A binder at this site had to satisfy a chemically mixed surface. Strands carrying basic and polar side chains lay beside loops rich in aromatic rings, and any charge or backbone group cut off from water would need a new partner. The target was the Factor H binding protein-like C-terminal domain-containing protein of Cardiobacterium hominis, and the binder was a 125-residue nanobody. The structures and effects on binding described here were a model's best guesses, and none was measured.

Target sequence: MRDTVKIRSYNGFYSGAYIQKTTKGVSLNMAYGVEPLTADNMPTRGKATYTGVAFNNEEKGTLAYDVDFGKKEGQGKIEGLSQYGTITLQPAKFDQYNEADYVFAEVNGIANGKFGTAQYDARLWGPSAAEISGKVKYPNSEGLAVFQGSRGAISE

Starting nanobody: QVQLVESGGGSVQAGGSLRLSCAASGRRIILAAMAWFRQAPGKERENVAVIILFDELSYYAESVKGRFTISRDNAKNTVYLQMNSLKPEDTAVYYCAAAIDVDLDDSRRSDMEYWGQGTQVTVSS

Folding the sequences together gives this model.
Amino acid sequence: MRDTVKIRSYNGFYSGAYIQKTTKGVSLNMAYGVEPLTADNMPTRGKATYTGVAFNNEEKGTLAYDVDFGKKEGQGKIEGLSQYGTITLQPAKFDQYNEADYVFAEVNGIANGKFGTAQYDARLWGPSAAEISGKVKYPNSEGLAVFQGSRGAISE
Amino acid sequence: QVQLVESGGGSVQAGGSLRLSCAASGRRIILAAMAWFRQAPGKERENVAVIILFDELSYYAESVKGRFTISRDNAKNTVYLQMNSLKPEDTAVYYCAAAIDVDLDDSRRSDMEYWGQGTQVTVSS
């Protein structure tokens, strides 16, 4: 019996998100990037909103994620996944670390939606932290949604 | 943004083989999928093969399964179509296509955003 695979992927210039579902209902949810930050490209002050898509196997909604680069803090929401309602991505701090010539900025936080508490993680990608990708996962499942977005203007 | 250039078309006798290449160039962007389509005279363009670039999963039209193989060269952002056991009914203009985003299952192909100019494949009896 051949596996039926549903595949969804939405991508920017530096990052993307990918989801695959088998005939047994097992899902693989991934957020990724192809171009990391560099030390001279990481914003250190100001605020911006990342906007984009958030999706699972059945639905596609929207991401809005606000970042304060001075506080190294982010928060946001996912809308348009009717099965789950609005998902609030609670405020969380970015961990920033260097590897070789690259900077990695990642956040792990709490998400809240229709069915209670979930966890989310995300990373920033590209020049001037141009893009974000991440996922939302309930503790007992592979994943609720993946997301990818692009940064708006940085304002003080 | 993305330009696709096909090569490798030509004439071959039935039972022979050809390998098509498609090089993607232009502004750096993540592509979710690349594909080959073909259009025979008097017929609508049809999907032949799709490759999902993230994990190299591939899908084929029933008429070419077991004979054609789609593959990629990640270093050069190039995909190939190896066509074996060619038949006269494989005669067509073959088009390379690419999509930034995909949403597909077994019975459906994603809409392609970028298209090449096409390369002729002719299979004689």
């Amino acid at each position: 019996m051949r596996d039926t695979v549903k595949i969804r992927s939405y991508n920017g210039f530096y990052s993307g998100a990918y989801i695959q579902k088998t005939t047994k209902g097992v899902s693989l949810n991934m957020a990724y990037g192809v171009e990391p930050l560099t030390a001279d490209n990481m914003p250190t002050r100001g605020k911006a909103t990342y906007t984009g898509v958030a999706f699972n196997n059945e639905e596609k909604g929207t991401l809005a994620y606000d970042v304060d680069f001075g506080k190294k803090e982010g928060q946001g929401k996912i809308e348009g996944l009717s099965q789950y309602g609005t998902i609030t991505l609670q405020p969380a701090k970015f961990d920033q670390y260097n590897e070789a010539d690259y900077v990695f900025a990642e956040v792990n936080g709490i998400a809240n939606g229709k069915f209670g508490t979930a966890q989310y993680d995300a990373r920033l990608w590209g020049p001037s932290a141009a893009e974000i990708s991440g996922k939302v996962k309930y503790p007992n499942s592979e994943g609720l949604a993946v997301f990818q977005g692009s940064r708006g203007a940085i304002s003080e | 943004q993305v330009q696709l250039v096909e090569s490798g078309g030509g004439s071959v006798q039935a039972g022979g083989s050809l390998r098509l290449s498609c090089a993607a160039s232009g502004r750096r962007i993540i592509l979710a999928a690349m594909a080959w389509f073909r259009q025979a005279p008097g017929k609508e363009r049809e999907n032949v093969a799709v490759i999902i670039l993230f994990d190299e999963l591939s899908y084929y039209a029933e008429s070419v399964k077991g004979r054609f193989t789609i593959s990629r060269d990640n270093a050069k952002n190039t995909v190939y179509l190896q066509m074996n056991s060619l038949k006269p009914e494989d005669t067509a203009v073959y088009y390379c296509a690419a999509a930034i985003d995909v949403d597909l299952d077994d019975s459906r192909r994603s809409d392609m955003e970028y298209w090449g100019q096409g390369t002729q494949v002719t299979v004689s009896s």

Numbering was sequential along each chain, with no antibody scheme. In the starting model, the binder's CDR1 loop lay against target F13 and its neighbours, while CDR2 reached target I7, Y18 and Q20. CDR3 ran along target I7 to N11, pairing backbone with backbone at I7 and S9. All substitutions were in the binder, and each mutant was compared with the best design so far.

## Mutant 1: CDR3

With I100->V, D103->E and L104->W, predicted binding went up. Binder D103 had formed salt bridges with target K6 and R8. The longer E103 kept the bridge to R8, gave up K6, and both hydrogen bonded to and packed against target Y10. V100 and W104 preserved the earlier backbone bonds to target N11 and I7. Glutamate's extra reach was a plausible source of the gain, though it was not tested alone. All three substitutions were carried forward.

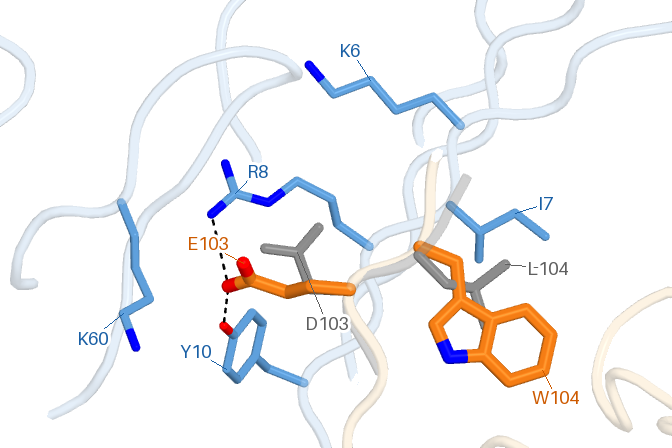
D103->E and L104->W beside target K6, I7, R8, Y10 and K60, with old side chains gray, new ones orange and target residues blue. The close-ups each come from a single predicted structure, whose polar contacts are dashed; a bond that most other predictions lack is treated as absent in the text.

## Mutant 2: CDR1, CDR2 and CDR3

Under R27->T, L57->V and D106->W, the modelled interface became weaker. Binder R27 had rested on target F13, but the short threonine made no lasting contact, and binder I29 lost that ring too. V57 only grazed target R2, and W106 found no partner. Binder W104 gained packing on target K6, R8 and I19, which apparently did not make up for uncovering F13. The mutant was dropped.

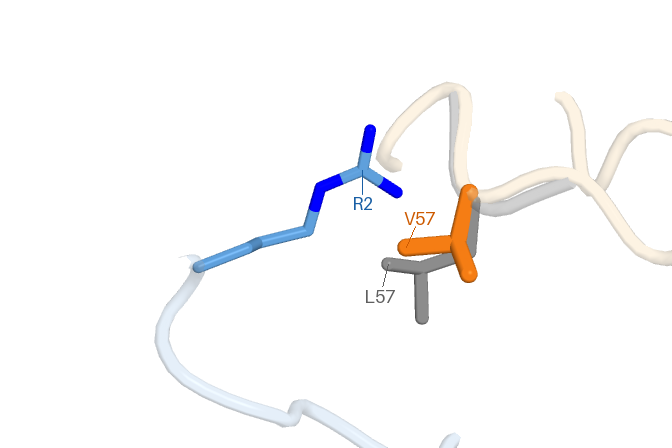
L57->V near target R2, with the old binder laid onto the new pose.

## Mutant 3: CDR1 and CDR3

The R28->S, W104->S and D106->I mutant looked like a large step backward in the prediction. The model could not place it reliably, so its contacts were unknown. Binder R28 and D106 had only brushed target F13 and T4, whereas W104 had been bonded to the backbone of target I7. Serine may have supported that pairing less well than a large hydrophobic residue. None of the substitutions was kept.

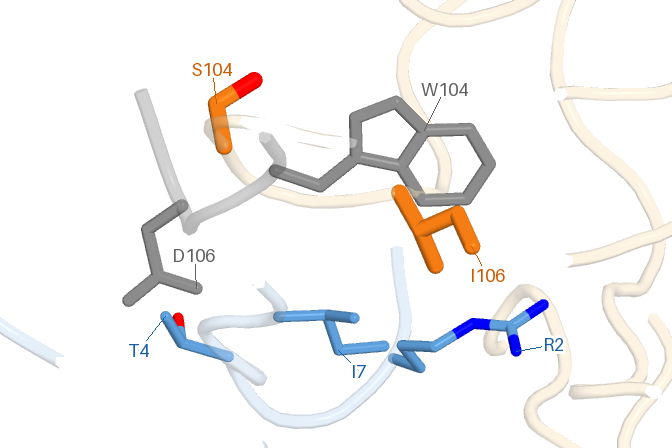
W104->S and D106->I with target R2, T4 and I7.

## Mutant 4: CDR2

When introduced into this binder, I52->R, L57->M and Y59->H greatly impaired predicted binding. R52 still packed on target I7, as isoleucine had, and added a hydrogen bond to the backbone of target V5. M57 also packed on V5, while H59 lost the tyrosine's faint touch on I7. The added contacts did not explain the decline, but placing a charge against hydrophobic I7 may have been costly. The mutant was set aside.

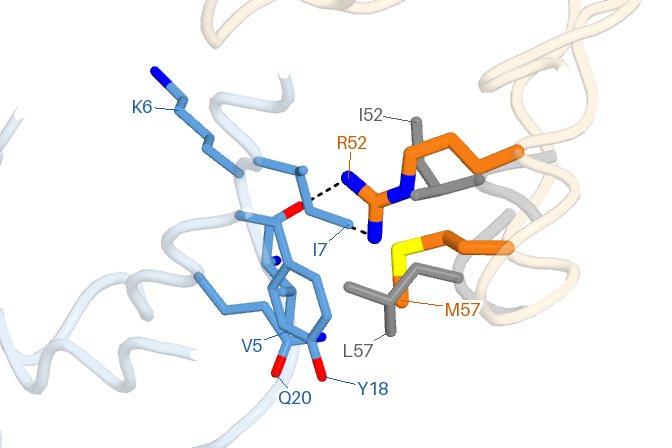
I52->R and L57->M with target V5, K6, I7, Y18 and Q20.

## Mutant 5: CDR1, CDR2 and CDR3

What happened to computed binding with I29->P, D55->N and D101->N was that it rose. Binder N55 hydrogen bonded to target Q20 in place of Y18 and packed on target M1. P29 stayed on target F13, and N101 kept the aspartate's packing on target Y10 and bond to the N11 backbone. Binder R27 and I30 gained hydrogen bonds to target Y14 and N11, respectively, and binder F54 reached target I7.

Neutral amides may have been cheaper to bury than carboxylates, and proline may have stiffened CDR1, but these effects could not be separated. This became the best design so far.

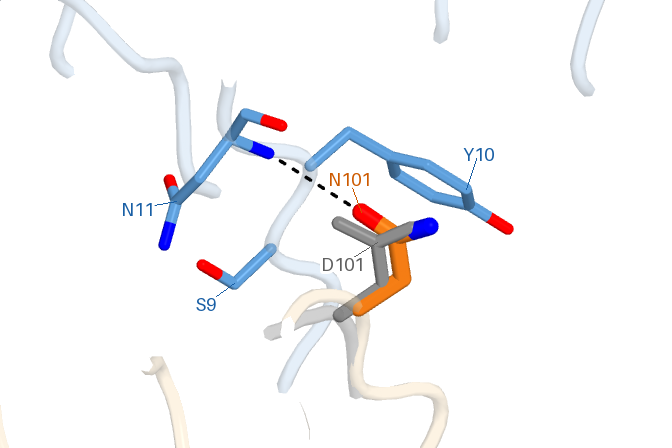
D101->N beside target S9, Y10 and N11.

## Mutant 6: CDR1

Under R28->T, P29->F and I30->L, the interface was expected to weaken. Binder F29 packed on target G12 as well as F13, and T28 remained peripheral. L30 covered the same target patch as isoleucine (N11, F13, Y14, S15 and V34) but lost its backbone hydrogen bond to N11. Binder F54 shifted from target I7 toward M30 and Y32. Loop shape perhaps mattered more than added hydrophobic area. The mutant was not retained.

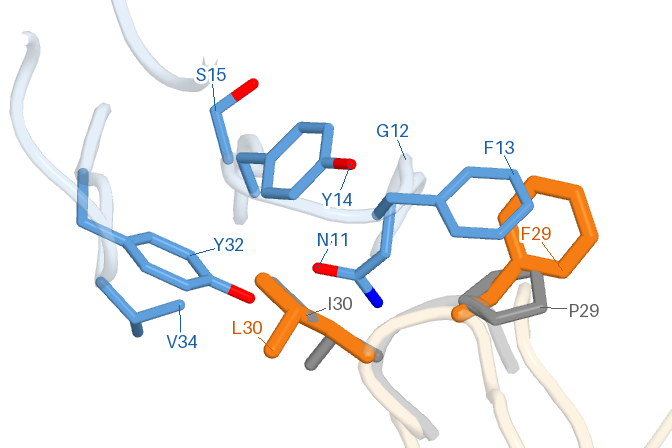
I30->L and P29->F with target N11, G12, F13, Y14, S15 and V34.

## Mutant 7: CDR1 and CDR2

Honestly, the R28->H, A32->I and L57->Y mutant looked like a major setback in the model. Binder I32 pressed on target S9, which alanine had only skimmed, and binder V100 lost its backbone bond to target N11, suggesting crowding. Y57 gave up the leucine's packing on target M1 and T4, and binder F54 left target I7. H28, like the arginine, hardly met target F13. The mutant was discarded.

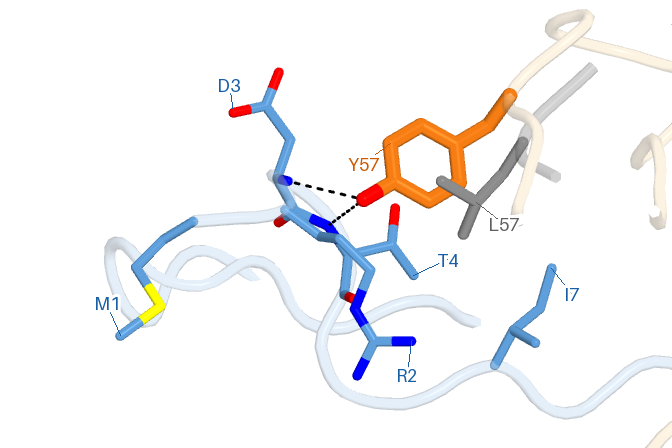
L57->Y near target M1, R2, D3, T4 and I7.

## Mutant 8: CDR1 and CDR3

Introducing P29->F, I30->L and W104->D sharply impaired modelled binding. Binder F29 stayed on target F13, and L30 again lacked the backbone bond to target N11. D104 lost the backbone pairing with target I7, although binder E103 gained a salt bridge to target K60. The same CDR1 pair had cost less alongside R28->T, which suggested that aspartate at 104 added to the damage. Nothing was carried forward.

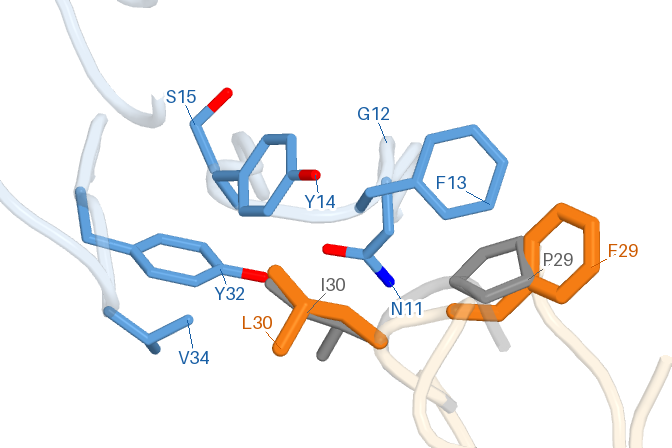
I30->L and P29->F against target N11, G12, F13, Y14, S15 and V34.

## Mutant 9: CDR2 and CDR3

With N55->G, L57->E and V100->L, predicted binding went down steeply. Glycine, having no side chain, lost the asparagine's bond to target Q20 and its packing on M1. Binder E57 moved from target M1 and T4 onto I7, probably a poor neighbour for a carboxylate, while binder F54 lost I7. L100 kept its backbone bond to target N11 but no longer packed there. The best design so far stood.

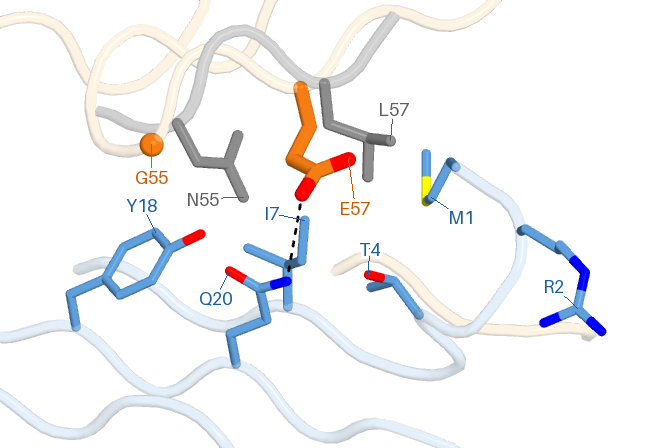
L57->E and N55->G with target M1, T4, I7, Y18 and Q20.

## Mutant 10: CDR1, CDR2 and CDR3

Under L31->S, N55->I and W104->L, the computed interface became much weaker. Binder I55 packed on target I7, Y18 and Q20 but could not hydrogen bond to Q20. Binder F54 lost both I7 and Y18, so the isoleucine may have displaced its own neighbour. S31 lost a slight touch on target N11, and binder I30 lost its backbone bond there. L104 still paired with target I7. The mutant was dropped.

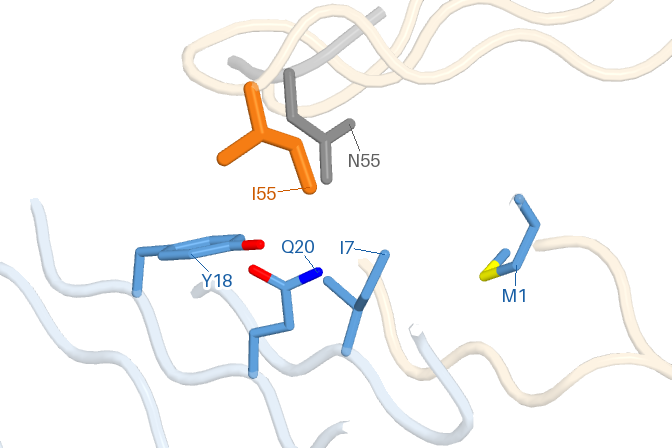
N55->I with target M1, I7, Y18 and Q20.

## Mutant 11: CDR1 and CDR3

The I30->G, A32->Y and N101->F mutant looked like a severe step backward in the prediction. No trustworthy complex emerged, so any explanation rested on the old contacts. Glycine removed the binder side chain that had covered target N11, F13, Y14, S15 and V34. Tyrosine added bulk near target S9, and phenylalanine could not supply the asparagine's hydrogen bond to the target N11 backbone. Any of these might have been responsible, and none was kept.

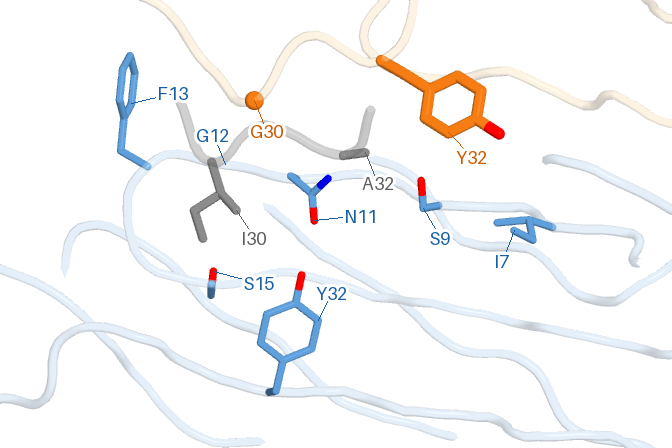
I30->G and A32->Y with target S9, N11, G12, F13, S15 and Y32.

## Mutant 12: CDR2 and CDR3

When introduced together, I52->R, L57->M and D105->E strongly impaired predicted binding. Binder R52 remained on target I7, but binder F54 lost it, and M57 traded target M1 and T4 for V5. E105 had no stable contact, whereas the aspartate had packed on target K6. The CDR2 pair, shared with mutant 4, was the likelier cause. This mutant was set aside.

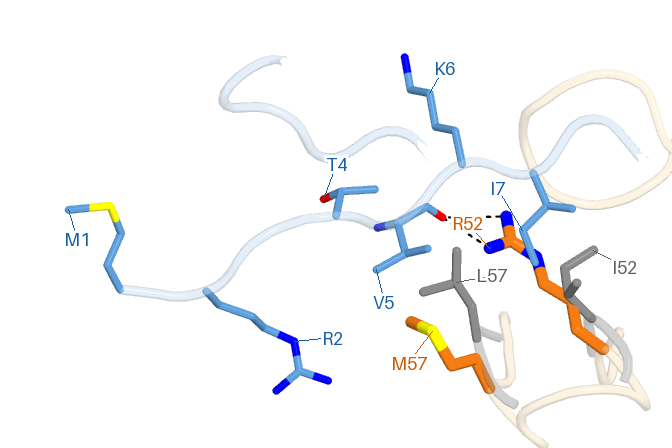
L57->M and I52->R with target M1, T4, V5, K6 and I7.

## Mutant 13: CDR1, CDR2 and CDR3

With R28->I, S58->T and D105->E, computed binding went up. Binder E105 kept the aspartate's packing on target K6 and added a salt bridge to it, presumably through its longer reach. I28 only brushed target F13, and position 58 stayed out of contact. The bridge was the most visible explanation, although it was not isolated, and its absence in mutant 12 suggested that it depended on the surrounding residues. All three substitutions were carried forward.

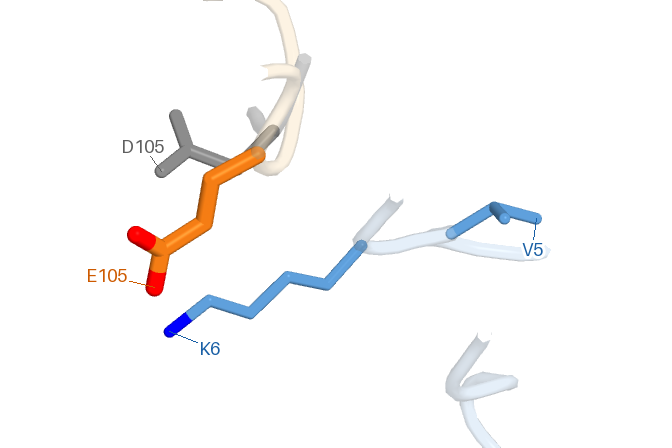
D105->E beside target V5 and K6.

## Mutant 14: CDR1, CDR2 and CDR3

Under A33->I, L53->T and D111->A, the modelled interface became weaker. None of these binder positions held a contact before or after, so the effect was probably indirect, through loop shape. Binder E105 lost its salt bridge to target K6, I30 its backbone bond to target N11, and F54 its packing on target S9. A new bond from binder Y59 to the target V5 backbone apparently did not compensate. The mutant was not kept.

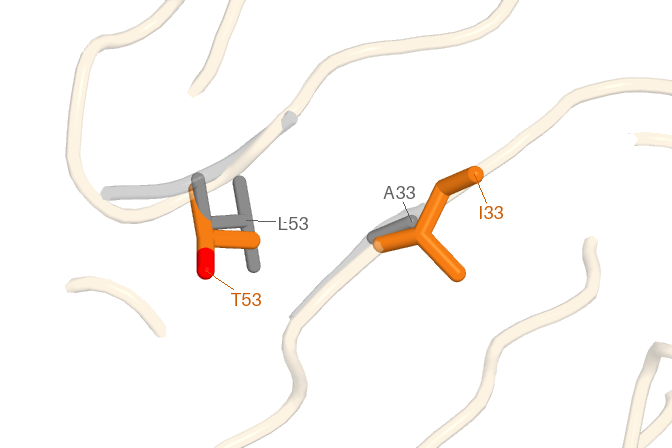
A33->I and L53->T, with no target residue close enough to draw.

## Mutant 15: CDR2 and CDR3

In the prediction, the E56->D, D106->I and D111->A mutant looked like a step backward. Binder positions 56 and 111 stayed clear of the target, and 106 exchanged a light touch on target V5 for one on I7. Binder E105 stopped packing on target K6, and I30 lost its backbone bond to target N11. The two aspartates may have helped to hold CDR3 in shape. The mutant was discarded.

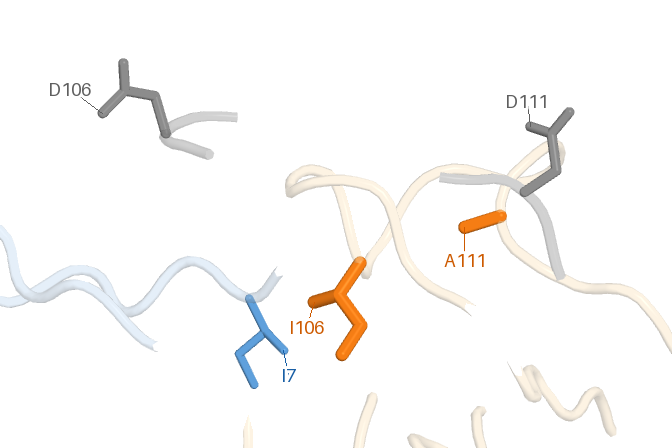
D106->I and D111->A with target I7, the old binder laid onto the new pose.

## Mutant 16: CDR3

Introducing D106->I, R108->L and D111->A greatly impaired predicted binding. None of the new side chains settled on the target. Binder E105 again lost its packing on target K6, and F54 left target S9. The fall was larger than in mutant 15, which shared two of these substitutions, hinting that R108 supported the loop, though the contacts did not show how. The mutant was dropped.

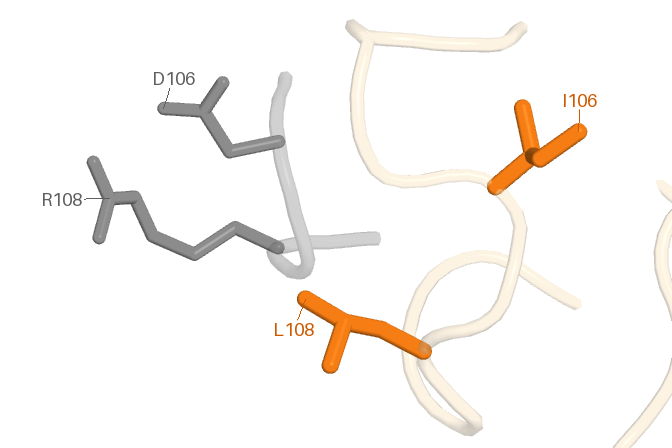
D106->I and R108->L, with the old binder laid onto the new pose and no target residue near enough to draw.

## Mutant 17: CDR2

With I52->R, N55->F and Y59->R, expected binding went down sharply. Binder R52 only grazed target V5 and I7, and R59 found no partner. F55 packed on target I7 and Y18 but gave up the hydrogen bond to Q20, while binder F54 lost target I7, S9 and Y18. As with isoleucine, a hydrophobic residue at 55 seemed to compete with F54. The mutant was not retained.

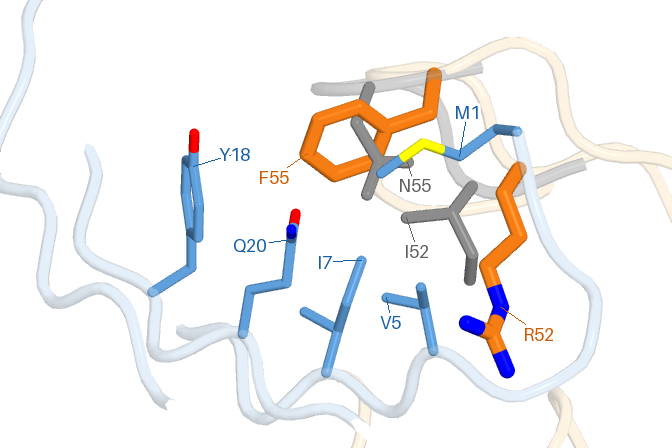
N55->F and I52->R with target M1, V5, I7, Y18 and Q20.

## What the predictions favored

Mutant 13 was the best design overall, with a confidently modelled interface and much stronger predicted binding than the start. It carried R28->I, I29->P, D55->N, S58->T, I100->V, D101->N, D103->E, L104->W and D105->E.

Final nanobody: QVQLVESGGGSVQAGGSLRLSCAASGRIPILAAMAWFRQAPGKERENVAVIILFNELTYYAESVKGRFTISRDNAKNTVYLQMNSLKPEDTAVYYCAAAVNVEWEDSRRSDMEYWGQGTQVTVSS

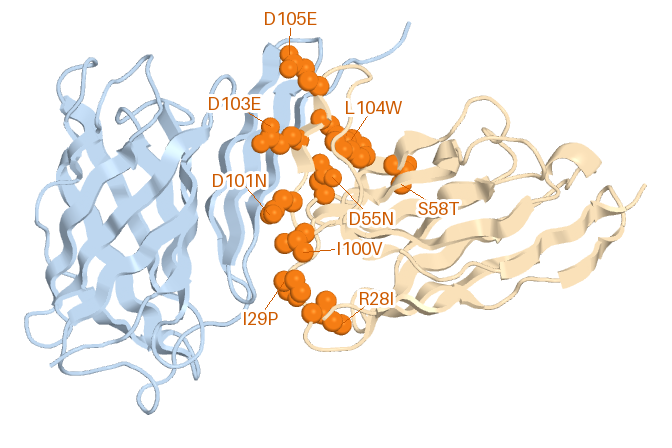
The final complex, with the target pale blue, the binder pale orange and side chains differing from the start shown as orange spheres.

Because substitutions came in groups, each preference was an inference. The predictions favored a CDR3 that followed the target strand, with binder V102 and W104 pairing with the backbone of target S9 and I7, and V100 and N101 hydrogen bonding to target N11. Glutamates at binder 103 and 105 suited target R8 and K6. In CDR1, binder R27 and P29 covered target F13, and I30 filled the adjoining patch. In CDR2, the model favored hydrophobic I52 and F54 against target I7, with a small polar N55 to bond with target Q20.

The predictions argued against arginine at binder 52, glycine or hydrophobic residues at 55, bulk at 32, and small polar residues at 104. Every mutant that replaced binder I30 or L57 also fared worse, as did those that stripped the charges from D106, R108 or D111. Extra packing was a poor guide by itself, since binder W104 gained it in several mutants predicted to bind less well. The favored designs kept the backbone hydrogen bonds intact and matched each side chain to the chemistry facing it.